# Nanobody substitutions against a bacterial deaminase

The target is a deaminase from a Campylobacterota bacterium, possibly a single domain of the protein.

Target sequence: MKFVTTSDAPAAIGPYSQAVIAHGLVYTSGQLGLLPNGELADSSAGKQMYQIMKNLYYILDTAGSQLTDVIKTTIYLEDMRDFEEMNEIYTYHFKEHKPARTTIAVRSLPMGVKIMIDCVALAHTNADFG

Starting nanobody, numbered sequentially along the chain: QVQLQESGGGLVQAGGSLRLSCAASGIISNIDYTAWYRQTPGKQRERIAIIKFTLDIEYVDSVKGRFTISRDDAKNTMYLQMNSLIPEDTAVYYCNLGIRRRGKDYEFWGRGTQVTVSS

This is the structural model for those sequences.
């Protein structure tokens, strides 16, 4: 079992890792629209969604994975009214790749953010993709 | 490795239009930004247009309203539509792309294409 850490995504500020690799799978923590320094990237859901996708990319890349290796996404919205904007940005990043997906609205999210996403992806040995 | 190749430059009369293309070869993921620069002899390269990772677009004032940057991700091609050209737009135009991977920044440049605007 391997623990994933990169300075290119927000550091873990509690008893968790940015991701864990086990049994050929990458499990990410819930990613928020924070810059790597922990500051909120923007108050808007759209800008937060772009930052989430960037944070996920760097965590997956560090884990020897990539967006096309993602098999499951879980999307937590503070308000379902942000669904369409989230979905447009999601589609832009995943393109033709279609992981299994759950989207739910929640009462609140950490730090008052509007969107949180975690994912599960296939892990490859680091040598397989350079 | 990523390679960028500009095309579409040439000679055009003032008031005319040109469309520059920048084809990217190689595997590109998670583009941090794409941009157009230009350079006149004896001057430093100037960034004239950029698409950020949020898809926000910025232009320098001298081209705002006349130039349009765009990108076709399916073709791995970036464009610069240049309208209402003036002699001051004469320069070598370079496309530029940035990515960050495994903690390192990578920046790629095209070879440039000459644009000459005659009066």
């Amino acid at each position: 079992m391997k623990f994933v850490t990169t300075s290119d995504a927000p550091a873990a500020i509690g008893p968790y890792s940015q991701a864990v690799i086990a049994h050929g799978l990458v499990y990410t923590s819930g990613q928020l629209g924070l810059l790597p320094n922990g500051e909120l990237a923007d108050s808007s859901a759209g800008k937060q969604m772009y930052q989430i996708m960037k944070n996920l990319y760097y965590i997956l890349d560090t884990a020897g994975s990539q967006l096309t290796d993602v098999i499951k996404t879980t999307i937590y919205l503070e308000d379902m009214r942000d669904f369409e904007e989230m979905n447009e940005i999601y589609t832009y990043h995943f393109k033709e790749h279609k992981p299994a997906r759950t989207t739910i609205a929640v009462r609140s999210l950490p730090m008052g953010v509007k969107i949180m996403i975690d994912c599960v992806a296939l892990a490859h040995t680091n040598a397989d993709f350079g | 490795q990523v390679q960028l190749q500009e095309s579409g430059g040439g000679l055009v009369q003032a008031g005319g239009s040109l469309r520059l293309s920048c084809a990217a070869s190689g595997i590109i993921s998670n583009i941090d930004y794409t941009a157009w620069y230009r350079q006149t002899p004896g001057k430093q390269r100037e960034r004239i247009a950029i698409i950020k990772f949020t898809l926000d677009i910025e232009y320098v004032d001298s081209v705002k309203g006349r130039f349009t940057i765009s990108r076709d991700d399916a073709k791995n091609t970036m464009y610069l539509q240049m309208n209402s050209l003036i002699p001051e737009d004469t320069a070598v135009y370079y496309c530029n792309l940035g990515i960050r991977r495994r903690g390192k920044d990578y920046e790629f440049w095209g070879r440039g294409t000459q644009v000459t605007v005659s009066s």

Every structure and outcome here is a computational prediction, and none has been confirmed by experiment.

## The CDR1 and CDR3 loops

What happens when the binder's CDR1 takes the substitution S29->L?

Result: The mutant is expected to be a weaker binder than the baseline, meaning the best design so far, which here is the starting nanobody. S29 forms a hydrogen bond with Y57 on a target helix. Leucine has no hydroxyl and needs more room, either of which could matter, but the mutant cannot be placed reliably on the target. The baseline keeps S29.

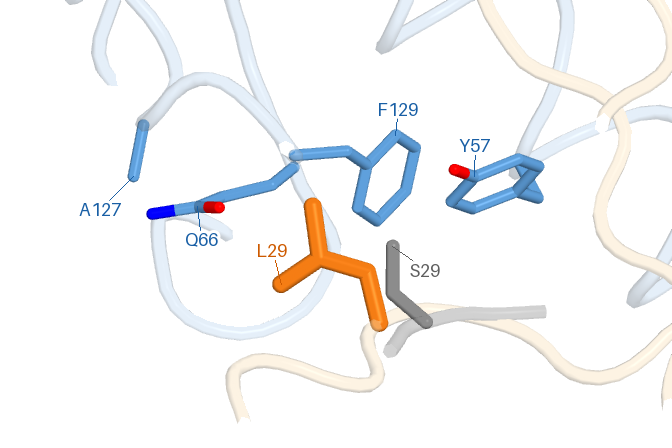
S29->L near target Y57, with the old side chain in gray, the new one in orange and target residues in blue. Only one of the repeated predictions is pictured each time, with dashes for its possible hydrogen bonds; some don't hold up in repeat predictions, and the text doesn't count them.

How does the binder respond to a pair of CDR1 substitutions, N30->T/D32->E?

Result: The pair brings a predicted loss and is dropped. In the baseline, N30 rests against target Y57 and D32 forms a salt bridge with target K54. Threonine branches close to the backbone, while glutamate keeps the negative charge on a longer arm. With two changes and no dependable model of the complex, neither can be singled out.

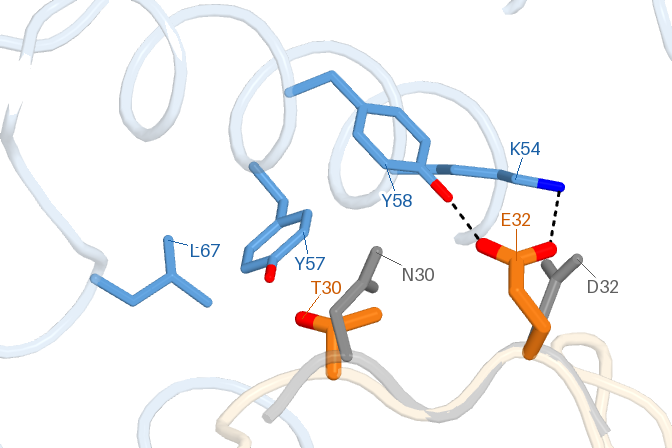
N30->T/D32->E with target K54, Y57 and Y58.

What does R100->F do in CDR3?

Result: This substitution is expected to reduce affinity sharply, so R100 stays. The binder's arginine lies against target Y58 and D8, a loop residue with which it also forms a salt bridge. Phenylalanine could in principle pack beside a tyrosine, but it offers nothing to an aspartate. The mutant's position is uncertain, so the missing charge is a likely cause only.

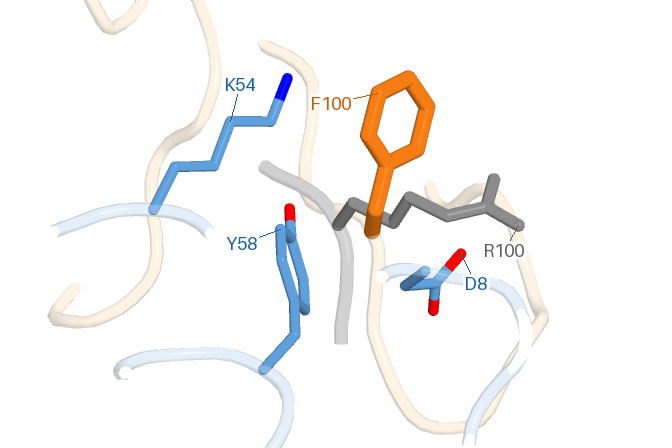
R100->F with target D8, K54 and Y58.

Back in CDR1, what is the effect of D32->N?

Result: The mutant scores far below the baseline and is discarded. Asparagine is nearly the same size and shape as aspartate, but it is neutral and cannot form the salt bridge with target K54. Although no trustworthy binding mode emerges, so large an effect from so small a change suggests that binder position 32 needs its negative charge.

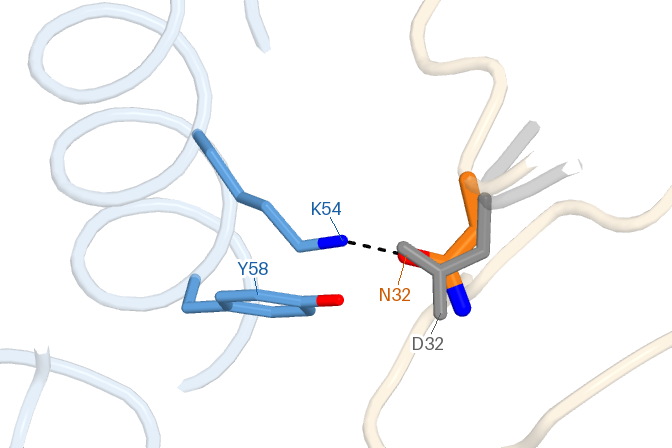
D32->N with target K54 and Y58.

## CDR2 and the neighboring loops

How does L55->G/G103->T fare, with one substitution in CDR2 and one in CDR3?

Result: The predicted loss is large, and neither change is kept. The binder's L55 packs against target Y50 and Y92, whereas G103 only grazes target D8. Glycine at 55 removes the hydrophobic side chain and loosens the backbone, and threonine at 103 restricts a flexible spot. Either could be responsible, and the complex is too uncertain to decide between them.

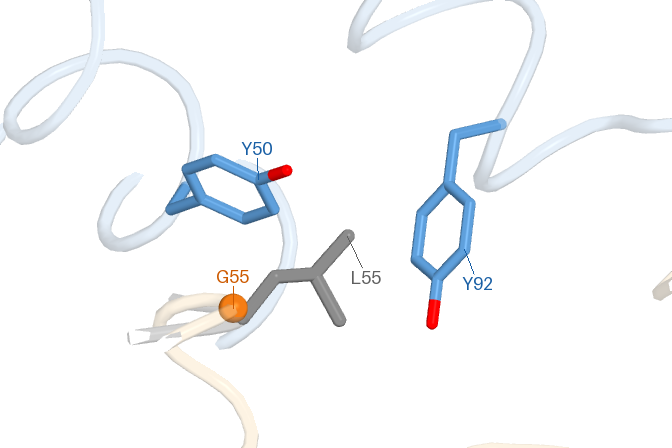
L55->G with target Y50 and Y92.

What about the adjacent CDR2 substitutions L55->I/D56->E?

Result: The mutant scores about level with the baseline, which stays in place. Isoleucine meets target Y50 and Y92 as leucine does, but the salt bridge from binder position 56 moves from target K47 to K54, and the nanobody shifts.

Binder D32 loses its own bridge to K54, and binder T54 leaves target K47 and Y50. In exchange, binder N30 gains a backbone hydrogen bond with target Y57, D32 packs against target Y58, and F53 reaches target M53. These gains and losses appear to cancel.

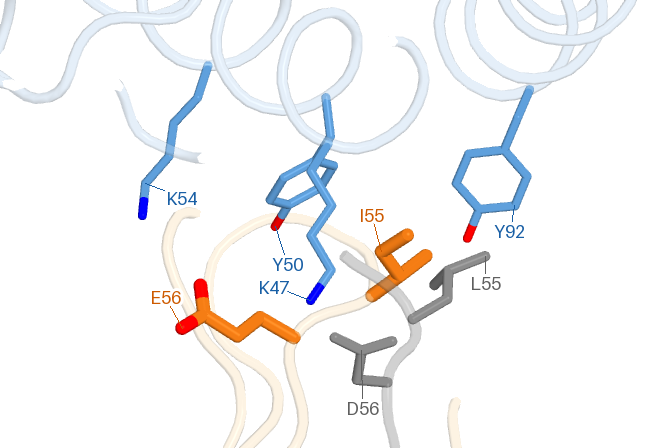
L55->I/D56->E with target K47, Y50, K54 and Y92.

## Position 30 in CDR1

What does the single substitution N30->M do?

Result: It is expected to reduce affinity, and the baseline is unchanged. Methionine replaces the small amide lying against target Y57 with a longer, flexible, nonpolar chain. The model offers no reliable placement to explain the loss, but added hydrophobicity alone does not seem to be enough here.

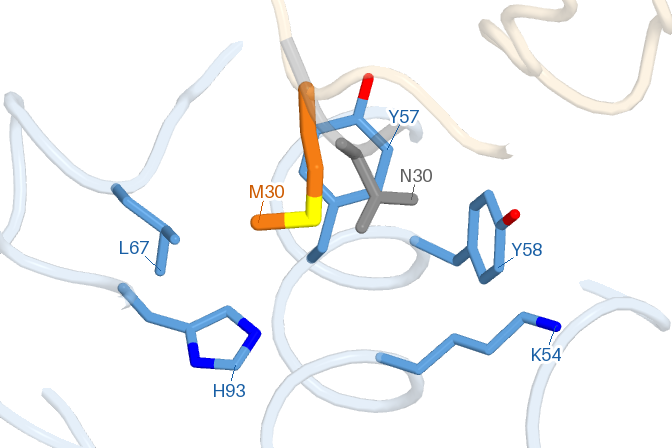
N30->M with target K54, Y57 and Y58.

And what of N30->D at the same position?

Result: This mutant scores below the baseline and is also set aside. Aspartate keeps the shape of asparagine but brings a charge next to target Y57 and close to the binder's own acidic D32. Shedding water from that charge may be costly, though without a dependable structure this remains conjecture.

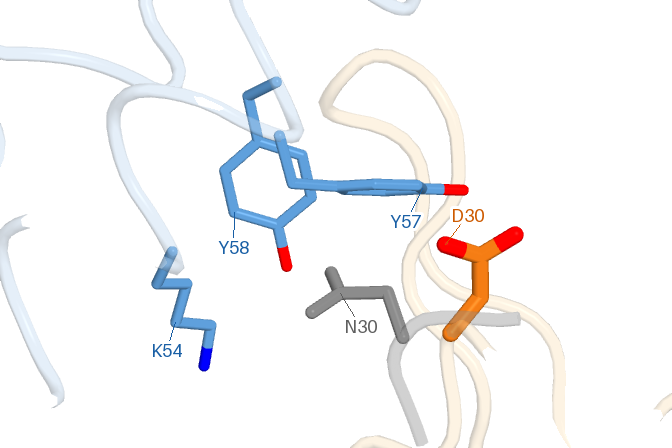
N30->D laid onto the earlier design's pose, with target K54, Y57 and Y58.

## The CDR2 tip and other loop positions

How does the design respond to L55->F in CDR2?

Result: The mutant is expected to be a stronger binder and becomes the new baseline. Phenylalanine contacts the same target residues as leucine, Y50 and Y92, but its broad, flat ring plausibly fits the two tyrosines more fully. Contacts also appear elsewhere: binder N30 forms a hydrogen bond with target K54, and binder F53 packs against target Q51. One side chain may thus help seat its neighbors.

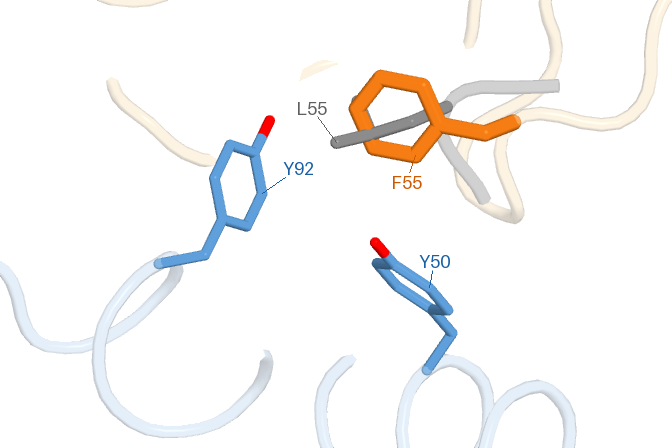
L55->F with target Y50 and Y92.

With F55 in place, what does T54->N do next door?

Result: It gives a predicted loss, so the baseline keeps T54. The binder's threonine touches both K47 and Y50 on the target, while asparagine here touches only Y50. Binder F53 also comes away from target Y50 and Q51, and the hydrogen bond from binder N30 to target K54 disappears. In this background, the substitution seems to unsettle the surrounding interface.

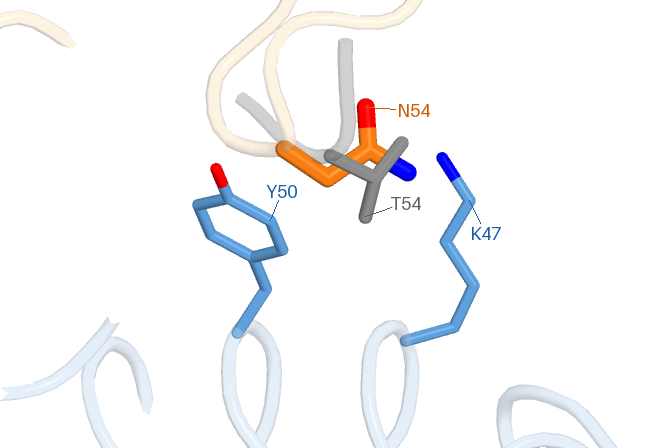
T54->N with target K47 and Y50.

What follows from I28->G in CDR1 together with F53->H in CDR2?

Result: The mutant is expected to be a much weaker binder and is not carried forward. Binder I28 has no consistent contact with the target, while F53 lies across target Y50, Q51 and K54. The smaller, more polar histidine may cover that surface poorly, but glycine at 28 could also disturb the shape of CDR1. No credible complex is predicted, and the two effects cannot be separated.

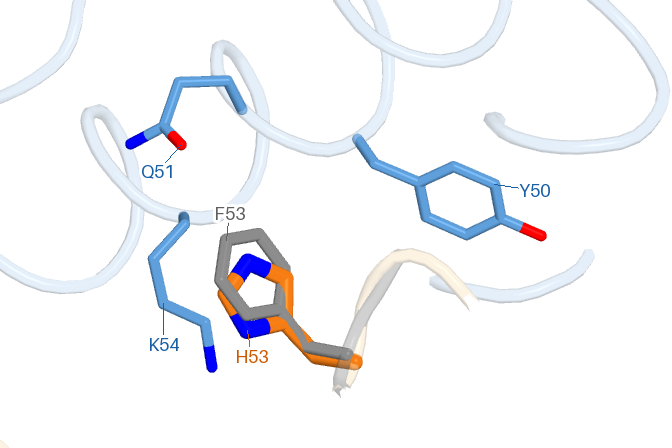
F53->H laid onto the earlier design's pose, with target Y50, Q51 and K54.

What is the effect of F108->V, toward the end of CDR3?

Result: Predicted affinity is essentially unchanged, and the baseline retains F108. Neither phenylalanine nor valine at this binder position makes lasting contact with the target, which probably explains why losing the ring matters so little.

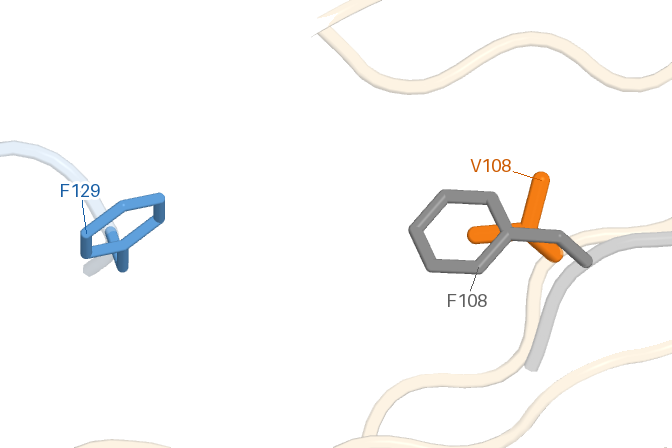
F108->V with target F129.

How does R101->V fare, earlier in the same loop?

Result: It scores far below the baseline and is rejected. Binder R101 lies against target D61 and forms a salt bridge with it. Valine is short and uncharged, so it cannot supply that pairing. The mutant has no well-defined placement, but the outcome suggests that R102, the binder's other partner for D61, cannot compensate.

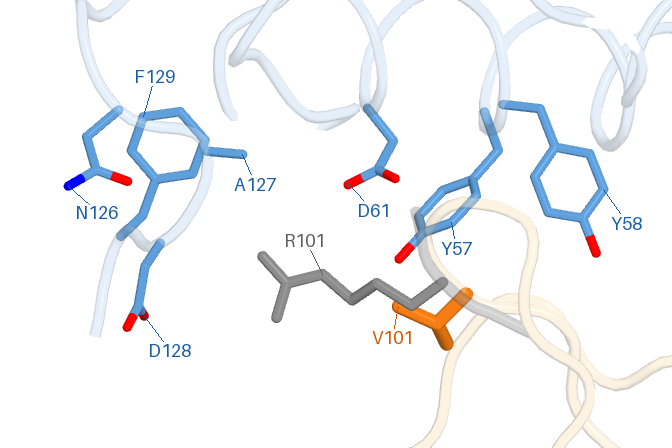
R101->V with target Y57, Y58 and D61.

## Position 55 in CDR2

What happens with F55->H?

Result: A steep predicted loss leaves F55 in the baseline. Histidine is still aromatic, but it is smaller and more polar than the phenylalanine that packs against target Y50 and Y92. The mutant complex is unreliable, so the preference for a nonpolar side chain is an inference, supported by the contacts that leucine and isoleucine make here.

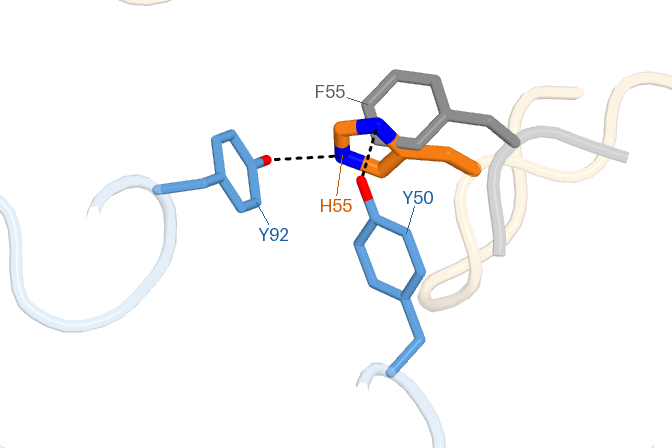
F55->H with target Y50 and Y92.

And what happens with F55->Y?

Result: This too is expected to reduce affinity greatly, and it is dropped. Tyrosine adds only a hydroxyl to the ring. Against target Y50 and Y92, that group may lack room or a hydrogen-bonding partner, though the prediction is too uncertain to show which. An aromatic ring alone does not appear to satisfy this site.

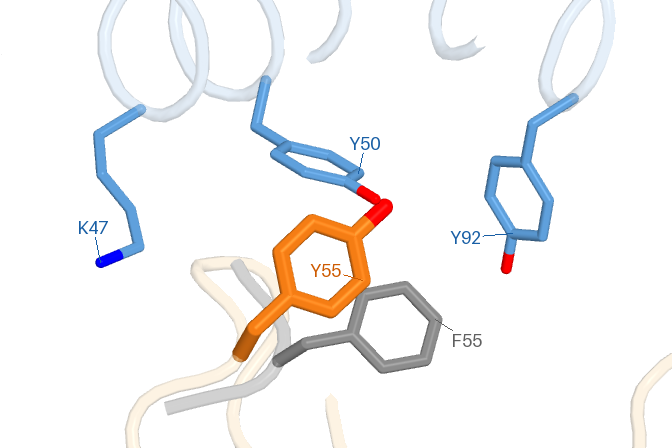
F55->Y laid onto the earlier design's pose, with target K47, Y50 and Y92.

## CDR1 and CDR2 along the target helix

What does N30->F/D32->E do in CDR1?

Result: The pair is expected to enhance affinity, and both substitutions join F55 in the baseline. Binder N30 touches target Y57 and forms a hydrogen bond with target K54. F30 gives up that bond but packs across K54, Y57 and Y58. E32 preserves what D32 does in the F55 background, a salt bridge with K54 and a hydrogen bond with Y58. In CDR3, R100 and R102 gain backbone hydrogen bonds with target Y58 and D8 respectively, while R102 loses its packing against target D61.

A ring may suit this tyrosine-rich patch better than threonine, methionine or aspartate. However, neither substitution is tested alone, and the earlier mutant containing E32 lacked F55, so the credit belongs to the pair.

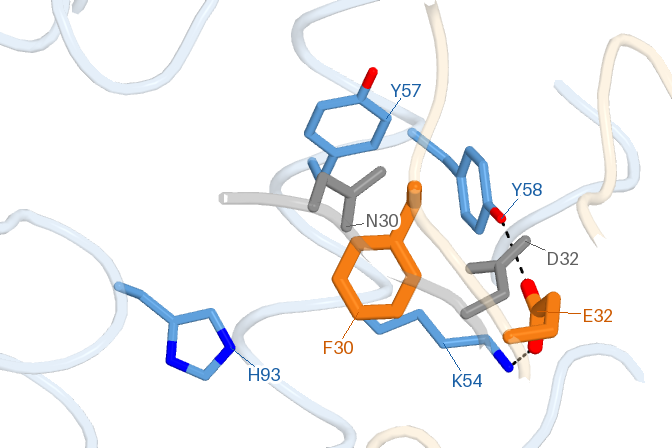
N30->F/D32->E with target K54, Y57 and Y58.

With F30, E32 and F55 present, what does T54->N do in CDR2?

Result: This time the mutant scores above the baseline, and N54 is kept. The binder's asparagine retains threonine's packing against both target K47 and Y50 and adds a backbone hydrogen bond with K47. The earlier attempt lost K47 contact and differed only at positions 30 and 32, so the altered CDR1 may seat the nanobody in a way that accommodates asparagine.

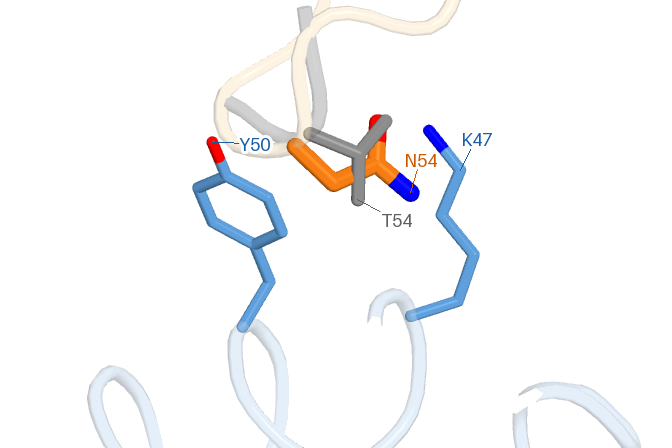
T54->N with target K47 and Y50.

## What the target wants from a binder

The best design carries N30->F/D32->E/T54->N/L55->F. It is expected to be a much stronger binder than the starting nanobody, although its modelled interface is only moderately confident.

Final sequence: QVQLQESGGGLVQAGGSLRLSCAASGIISFIEYTAWYRQTPGKQRERIAIIKFNFDIEYVDSVKGRFTISRDDAKNTMYLQMNSLIPEDTAVYYCNLGIRRRGKDYEFWGRGTQVTVSS

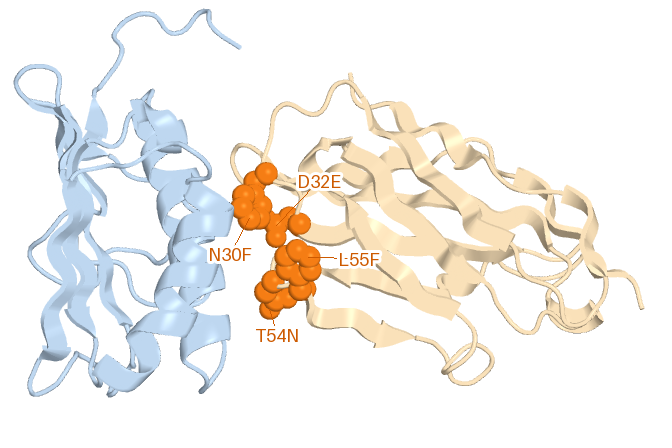
The whole final complex, with the target in pale blue, the binder in pale orange and the side chains that differ from the start as orange spheres.

The predictions favor nonpolar rings against the target's helical tyrosines. Binder F55 meets Y50 and Y92, F53 covers Y50, Q51 and K54, and F30, introduced with E32, spans K54, Y57 and Y58. The binder's framework adds hydrogen bonds to target Y92 from R71 and D73, neither of which is varied here.

They also favor matched charges: an acid at binder position 32 for target K54, D56 for target K47, and the CDR3 arginines R100, R101 and R102 for target D8 and D61. Asparagine at binder position 54 is favored only with the F30/E32 pair in place.

The predictions argue against removing the charge at binder positions 32, 100 or 101, placing a polar ring at 55, using methionine or aspartate at 30, or replacing S29 with leucine. Position 108 tolerates valine with no predicted benefit.